Mutations in a nanobody designed against a Bifidobacterium SCP orthologue domain

The target was a bacterial SCP orthologue domain-containing protein from Bifidobacterium.

Target sequence: MASILSKDLPEGESALARWRDAATAGDDVDALPRRTWAMATRYALYLMERRAPGEGVEVRVAPWGAIKILEGPASDPHNLTPPDVIELEPDVWLRLVCGITTWDEERDAGHISAVGERDDLSDLLPLV

Starting nanobody, numbered sequentially like the target: EVQLVESGGGLVQAGGSLRLSCVASGISDDDFYMAWYRQPPGNERDWVATIAYDTPFYADSVKGRFTVSRDNAKNTLYLQMNSLEPEDTATYYCWDEDNDIWGQGTLVTVSS

The two are predicted to dock like this:
């Protein structure tokens, strides 16, 4: 289940476009409304979920949303094969999604928290 | 006029449990993006947990101890807090993102 409702997809698309336009224009993205950050983040997560559907890797962008992507190992109720986890701050996530920075740049800056073998999403980015 | 009323706060010993409630009134449709925040004494408001649709997310400091849930029939958001620690002492706020409305908060005090 994606972190964004189907009825909100148009708002999400608009929010991501607004965030991208501000970031590429050199405007202060921190001045954007909290709702714009939330919906941009969720819409971008939706795009990635559609691009790489699966249950193998959790991508978490707190506090706005999380998805699971890529094929994963068979799960066991007792957690014998826990999923891999990638955690990003919203600004890091949106920069990557919009192609403002690359995966390697953010990883080298220490901005990517990843646990597990599937810890590199560079082939899936940018999304817009 | 959407209004949020939090309840369930109080004084509790470390290791104890509390369940907070946030009743949303004045809405005609369900709000799907709701969250709990908390403000420790003398500190800024920190995010605790969010429920988006039926998917919960948690701050690292509360994972495994807190559970956010909702009862759509009652328009109520819950925060079950287990294994409470003195660091959980704060005023807890409910936030309805769709309407950008905050409750007035409910105080939780955890004594050692």
């Amino acid at each position: 289940m994606a972190s964004i409702l189907s009825k909100d997809l148009p708002e999400g698309e608009s929010a991501l476009a607004r965030w991208r336009d501000a970031a590429t224009a050199g405007d202060d993205v921190d001045a954007l409304p909290r709702r714009t950050w939330a919906m941009a983040t969720r819409y971008a997560l939706y795009l990635m979920e559609r691009r790489a559907p699966g249950e193998g890797v959790e991508v978490r962008v707190a506090p706005w949303g999380a998805i699971k992507i890529l094929e994963g190992p068979a799960s066991d109720p007792h957690n014998l094969t826990p999923p891999d986890v990638i955690e990003l701050e919203p600004d890091v996530w949106l920069r990557l999604v919009c192609g403002i920075t690359t995966w390697d740049e953010e990883r080298d800056a220490g901005h990517i928290s990843a646990v597990g073998e599937r810890d590199d999403l560079s082939d899936l980015l940018p999304l817009v | 006029e959407v209004q949020l009323v939090e309840s369930g706060g109080g004084l509790v010993q470390a290791g104890g449990s509390l369940r907070l409630s946030c009743v949303a009134s004045g809405i005609s449709d369900d709000d799907f993006y709701m969250a709990w925040y908390r403000q420790p004494p003398g500190n800024e408001r920190d995010w605790v947990a969010t429920i988006a649709y039926d998917t919960p997310f948690y701050a690292d400091s509360v994972k495994g101890r807190f559970t956010v849930s909702r009862d759509n029939a009652k328009n109520t958001l819950y925060l079950q807090m287990n294994s409470l620690e003195p660091e959980d002492t704060a005023t807890y706020y409910c936030w309805d993102e769709d309407n950008d409305i905050w409750g007035q908060g409910t105080l939780v005090t955890v004594s050692s």

All structures and changes in binding were predicted computationally, and none was measured.

Step 1. The starting design served as the reference. E97K replaced a CDR3 glutamate that formed salt bridges with target R35 and R42. The variant was predicted to bind much more weakly. No reliable pose emerged, probably because lysine brought a positive charge up to two arginines.

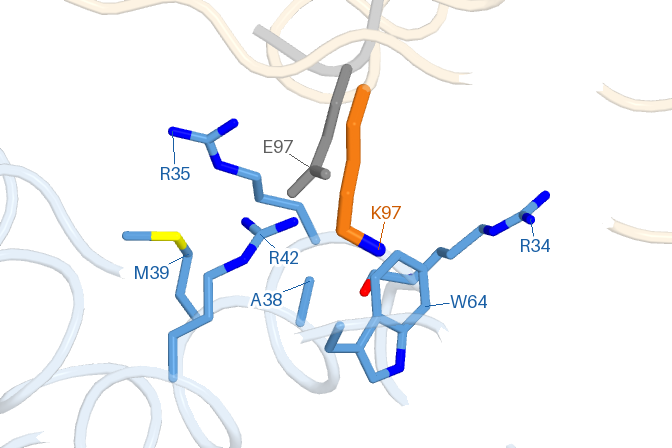
E97K near target R35 and R42, with the old side chain gray, the new one orange and target residues blue. These views use one predicted model apiece and draw its polar contacts as dashes; some don't hold up in repeat predictions, and the text doesn't count them.

Step 2. Y33D removed a CDR1 tyrosine that packed against target L5 and R42 and hydrogen-bonded to D8 and the L5 backbone. Predicted binding was far weaker, and the pose became uncertain. Aspartate may have been repelled by target D8.

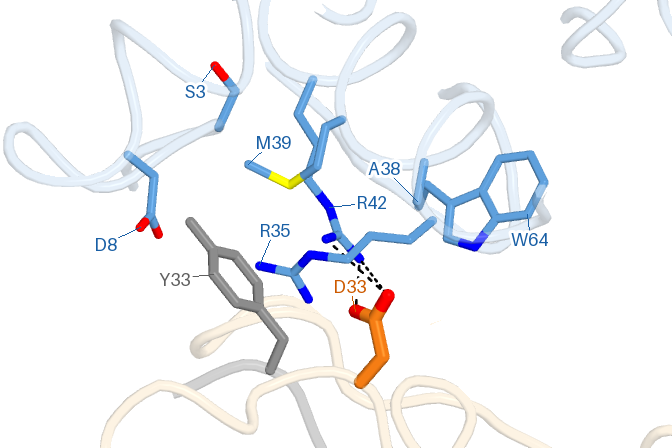
Y33D with target D8, M39 and R42.

Step 3. Y53R+F57Y+E97G changed two CDR2 aromatics, Y53 against target L5 and F57 against target W64, G65 and A66, along with the salt-bridging E97. The model predicted much weaker binding and could not place the nanobody reliably. The three effects could not be separated.

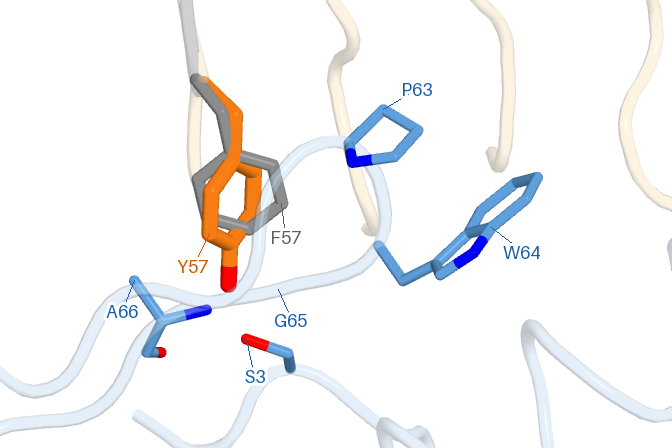
F57Y with target W64, G65 and A66.

Step 4. F57S on its own altered the residue lying across target W64 to A66. It was predicted to bind far more weakly, with no dependable pose. A small, polar serine probably could not cover this strand as the phenyl ring had.

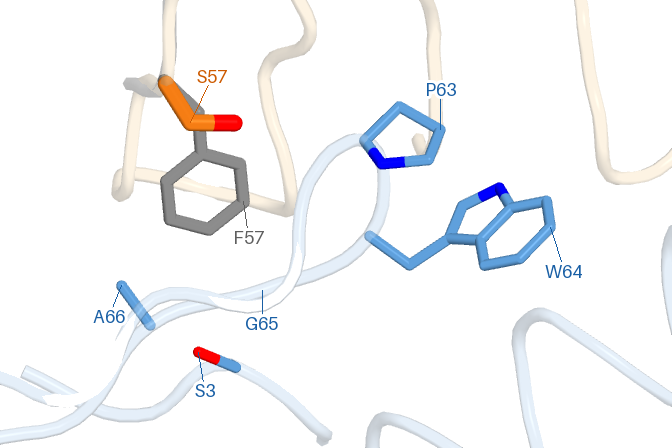
F57S with target P63 to A66.

Step 5. T55H+F57V+E97M combined a change at CDR2 T55, which only grazed target M1, with replacement of the F57 ring and the E97 charge. Binding was predicted to weaken, and the placement was uncertain. Valine may have covered too little of the target strand, but no mutation was isolated.

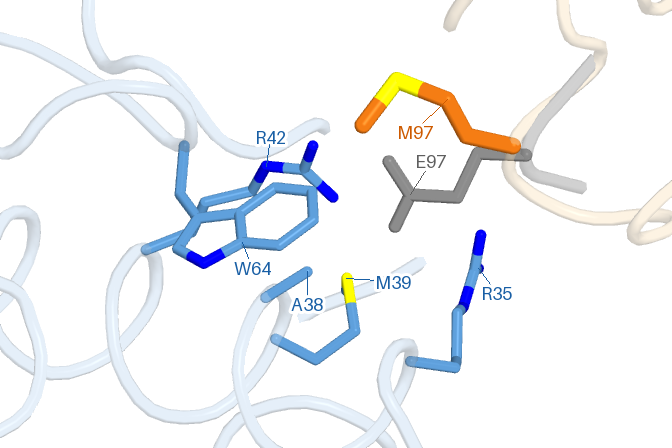
E97M with target R35, R42 and W64.

Step 6. Y33D+F57Y altered the contacts with target L5, D8 and R42 and with the W64 strand. The pair was predicted to bind much more weakly and gave no trustworthy pose. Y33D had done as much alone, so little was learned about F57Y.

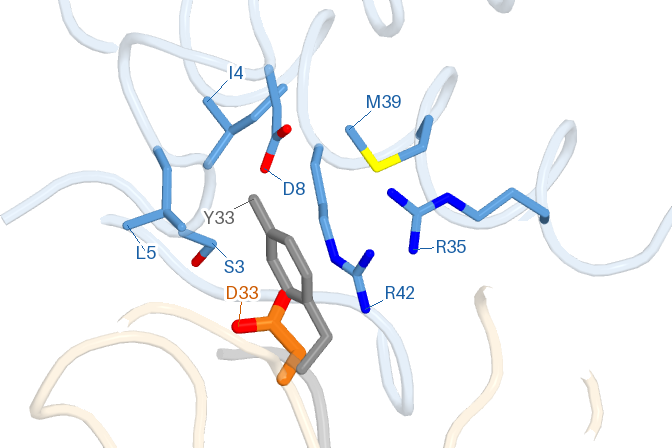
Y33D with target L5, D8 and R42.

Step 7. Y33P put proline in place of the tyrosine hydrogen-bonded to target L5 and D8. Predicted binding was about unchanged, and the reference was retained. P33 touched only target R42, but nanobody Y53 now hydrogen-bonded to target D8, and nanobody Y58 and D60 engaged target R60. These contacts may have compensated, suggesting that the tyrosine was replaceable in this design.

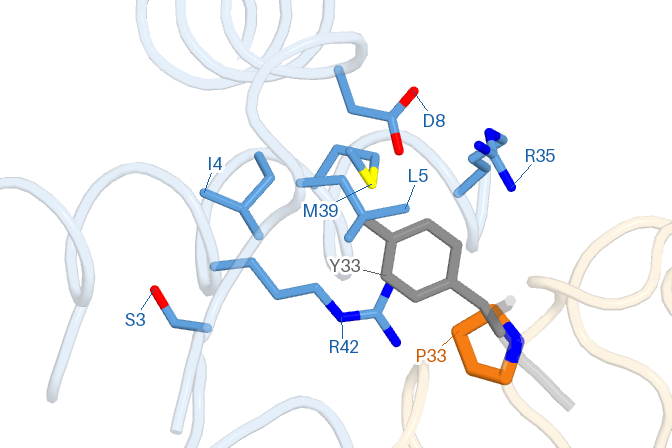
Y33P with target L5, D8 and R42.

Step 8. T50Y+F57H+W95V changed CDR2 T50, hydrogen-bonded to the target P63 backbone, F57 on the adjoining strand, and CDR3 W95, packed against target R34 and W64. Much weaker binding was predicted, without a settled pose. Crowding at position 50 or lost packing at the other two could have contributed.

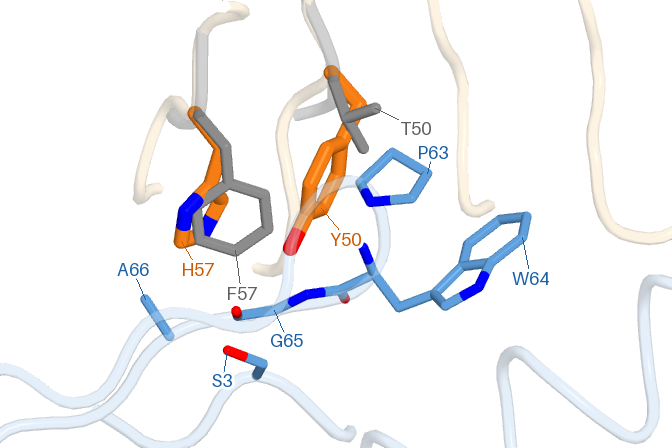
F57H and T50Y with target P63 to A66.

Step 9. Y53R+F57W+E97G revisited the residues touching target L5, the W64 strand, and R35 and R42. This variant was predicted to bind far more weakly, and its pose was unresolved. With the other two mutations present, tryptophan at 57 thus fared much like tyrosine in step 3.

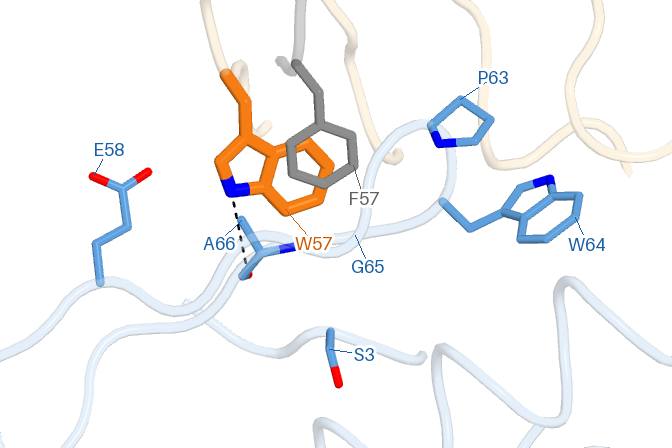
F57W with target P63 to A66.

Step 10. T55L+F57Y placed leucine at the marginal contact with target M1 and added a hydroxyl to the ring over the W64 strand. The prediction was weaker binding, with no reliable placement. The hydroxyl may have fitted poorly, although T55L could also have been responsible.

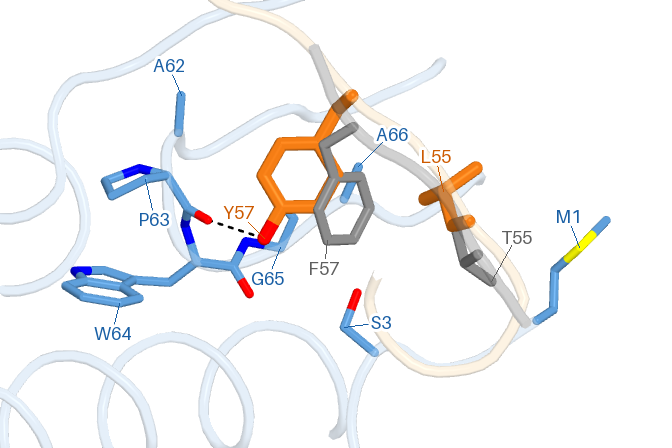
F57Y and T55L with target M1 and W64 to A66.

Step 11. E97R substituted arginine for the glutamate paired with target R35 and R42. It was predicted to bind much more weakly and yielded no credible pose. Together with E97K, this pointed to repulsion of positive charge at this site.

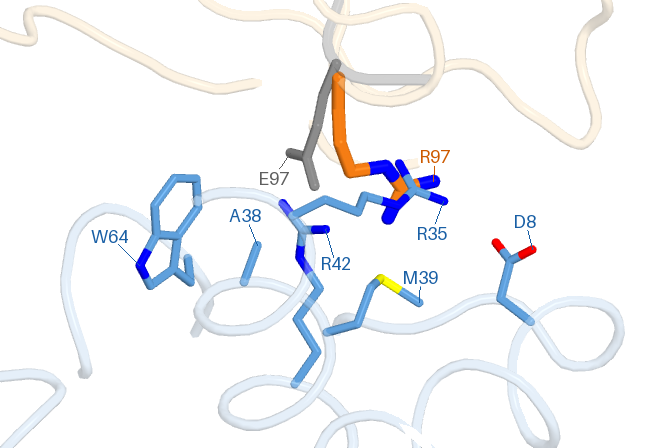
E97R with target R35 and R42.

Step 12. F32L+Y53F+F57D changed CDR1 F32 and CDR2 Y53, both against target L5, and F57 over the W64 strand. Predicted binding fell sharply, leaving the pose undefined. Given the F57S result, the small, charged aspartate was a plausible but unproven cause.

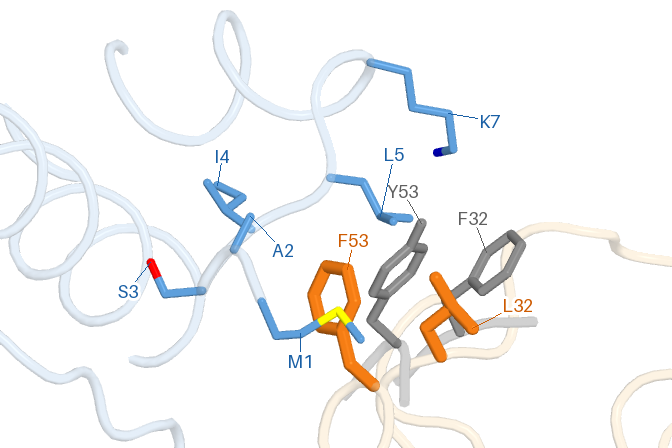
Y53F and F32L with target I4, L5 and K7.

Step 13. Y33E+T55I+F57Y altered residues touching target L5, D8 and R42, M1, and the W64 strand, respectively. The combination was predicted to bind far more weakly and could not be positioned with confidence. Glutamate may have met the repulsion proposed for Y33D, though the other mutations confounded this reading.

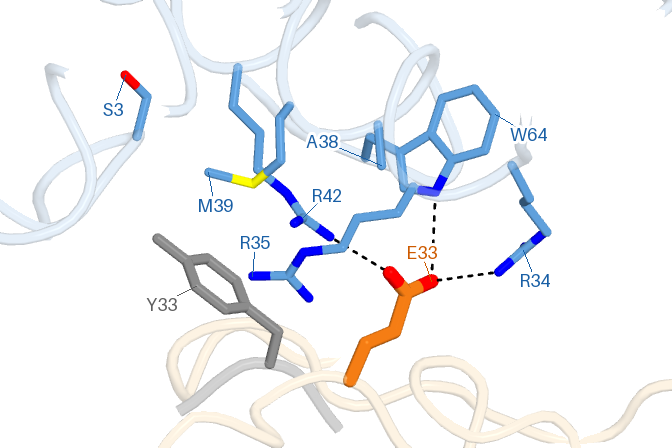
Y33E with target R35, M39 and R42.

Step 14. F32I+P56I replaced the ring against target L5 and a CDR2 proline with no persistent target contact. The variant was predicted to bind much more tightly and became the reference. I32 still packed against L5, while the I56 backbone hydrogen-bonded to target R60. Nanobody D30 reached target L5 and T55 reached target A66, whereas nanobody Y33 traded its hydrogen bonds for one to the target S3 backbone. Removing proline may have let CDR2 fit the strands better, but neither mutation was tested alone.

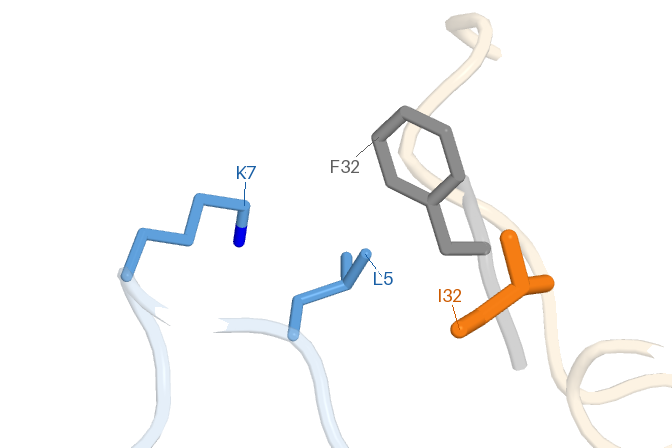
F32I with target L5 and K7.

Step 15. F57M+E97M was made on this reference, where F57 lay against target R60 to P63 and G65, and E97 still paired with target R35 and R42. Binding was predicted to be weaker. M57 contacted target A62, P63, G65 and A66, and M97 packed against target W64 without the salt bridges. Either lost ring packing or lost charge pairing might have explained the decline.

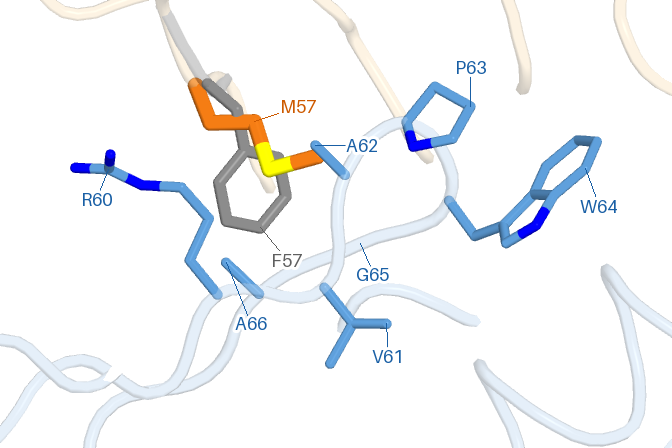
F57M with target R60 to A66.

Step 16. E97M alone removed the charge facing target R35 and R42. It was predicted to bind more tightly and was carried forward. The pose shifted, with M97 packing against target P63 and W64 and hydrogen-bonding through its backbone to target R34. Nanobody Y33 regained its bonds to target L5 and D8, while the bond from nanobody I56 to target R60 disappeared. Nonpolar packing apparently outweighed the salt bridges, and the comparison implicated F57M in step 15.

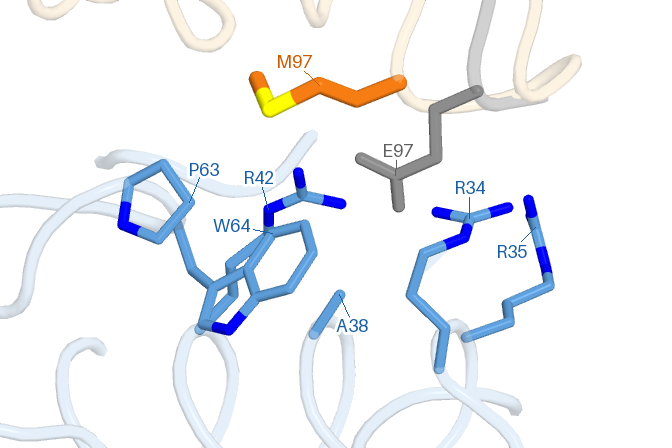
E97M with target R34, R35, P63 and W64.

Step 17. D29L+A52H+Y53G changed CDR1 D29, which had no lasting contact, CDR2 A52 against target S3, and Y53, now against target A2, I4 and L5. Tighter binding was predicted, and the variant became the reference. H52 kept the S3 contact and added a hydrogen bond to the A2 backbone. G53 only brushed L5, nanobody Y33 packed against target L5 and D8, and L29 made no stable contact. Glycine may have made room for histidine at the target's N-terminus, but individual contributions were unknown.

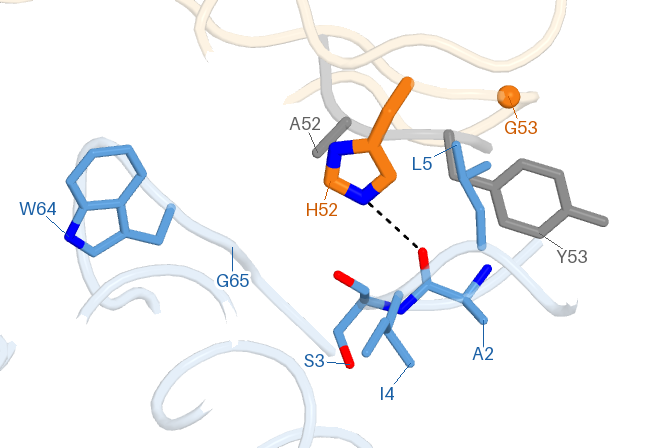
A52H and Y53G with target A2 to L5.

Step 18. Y33F+M97L removed the hydroxyl from the tyrosine bonded to target L5 and D8, and replaced the methionine against target P63 and W64. The pair was predicted to bind much more weakly, with no reliable pose, and was discarded. The lost hydrogen bonds, a poorer fit of branched leucine, or both may have been responsible.

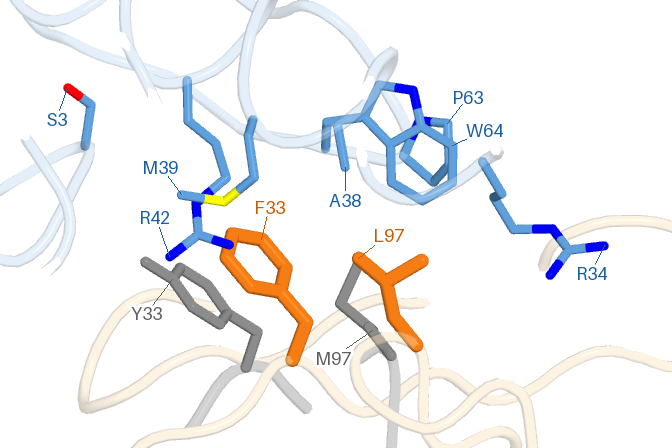
Y33F and M97L with target M39, R42, P63 and W64.

The best design came from step 17 and carried D29L+F32I+A52H+Y53G+P56I+E97M. It had a confidently modelled interface and was predicted to bind much more tightly than the start.

Final sequence: EVQLVESGGGLVQAGGSLRLSCVASGISLDDIYMAWYRQPPGNERDWVATIHGDTIFYADSVKGRFTVSRDNAKNTLYLQMNSLEPEDTATYYCWDMDNDIWGQGTLVTVSS

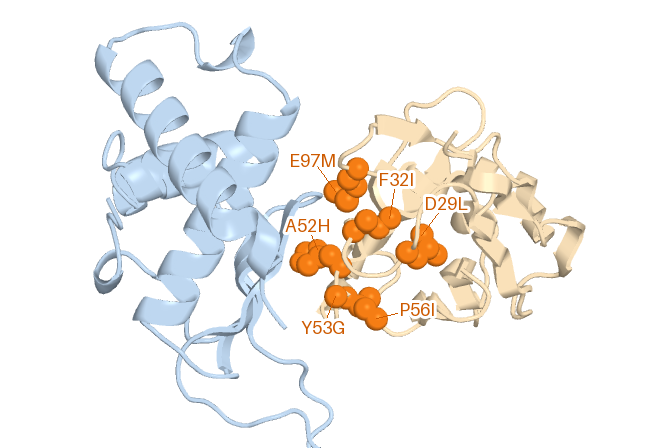
The final complex, with the target pale blue, the nanobody pale orange and the mutated side chains as orange spheres.

The predictions favored nonpolar coverage of target P63 to A66, chiefly phenylalanine at nanobody position 57 and methionine at 97, supported by nanobody Y37, W47 and W95. At the target's N-terminal end, they favored Y33 hydrogen-bonding to L5 and D8, although proline was tolerated in the starting design. Isoleucines at 32 and 56 were favored as a pair, and H52 with G53 and L29 as a set. Nanobody D98 paired with target R35 and R42, and nanobody D60 and K63 with target R60 and E58, but these charges were never varied. The predictions argued against a positive charge at 97, an acidic residue at 33, and replacing F57, particularly with a small polar side chain.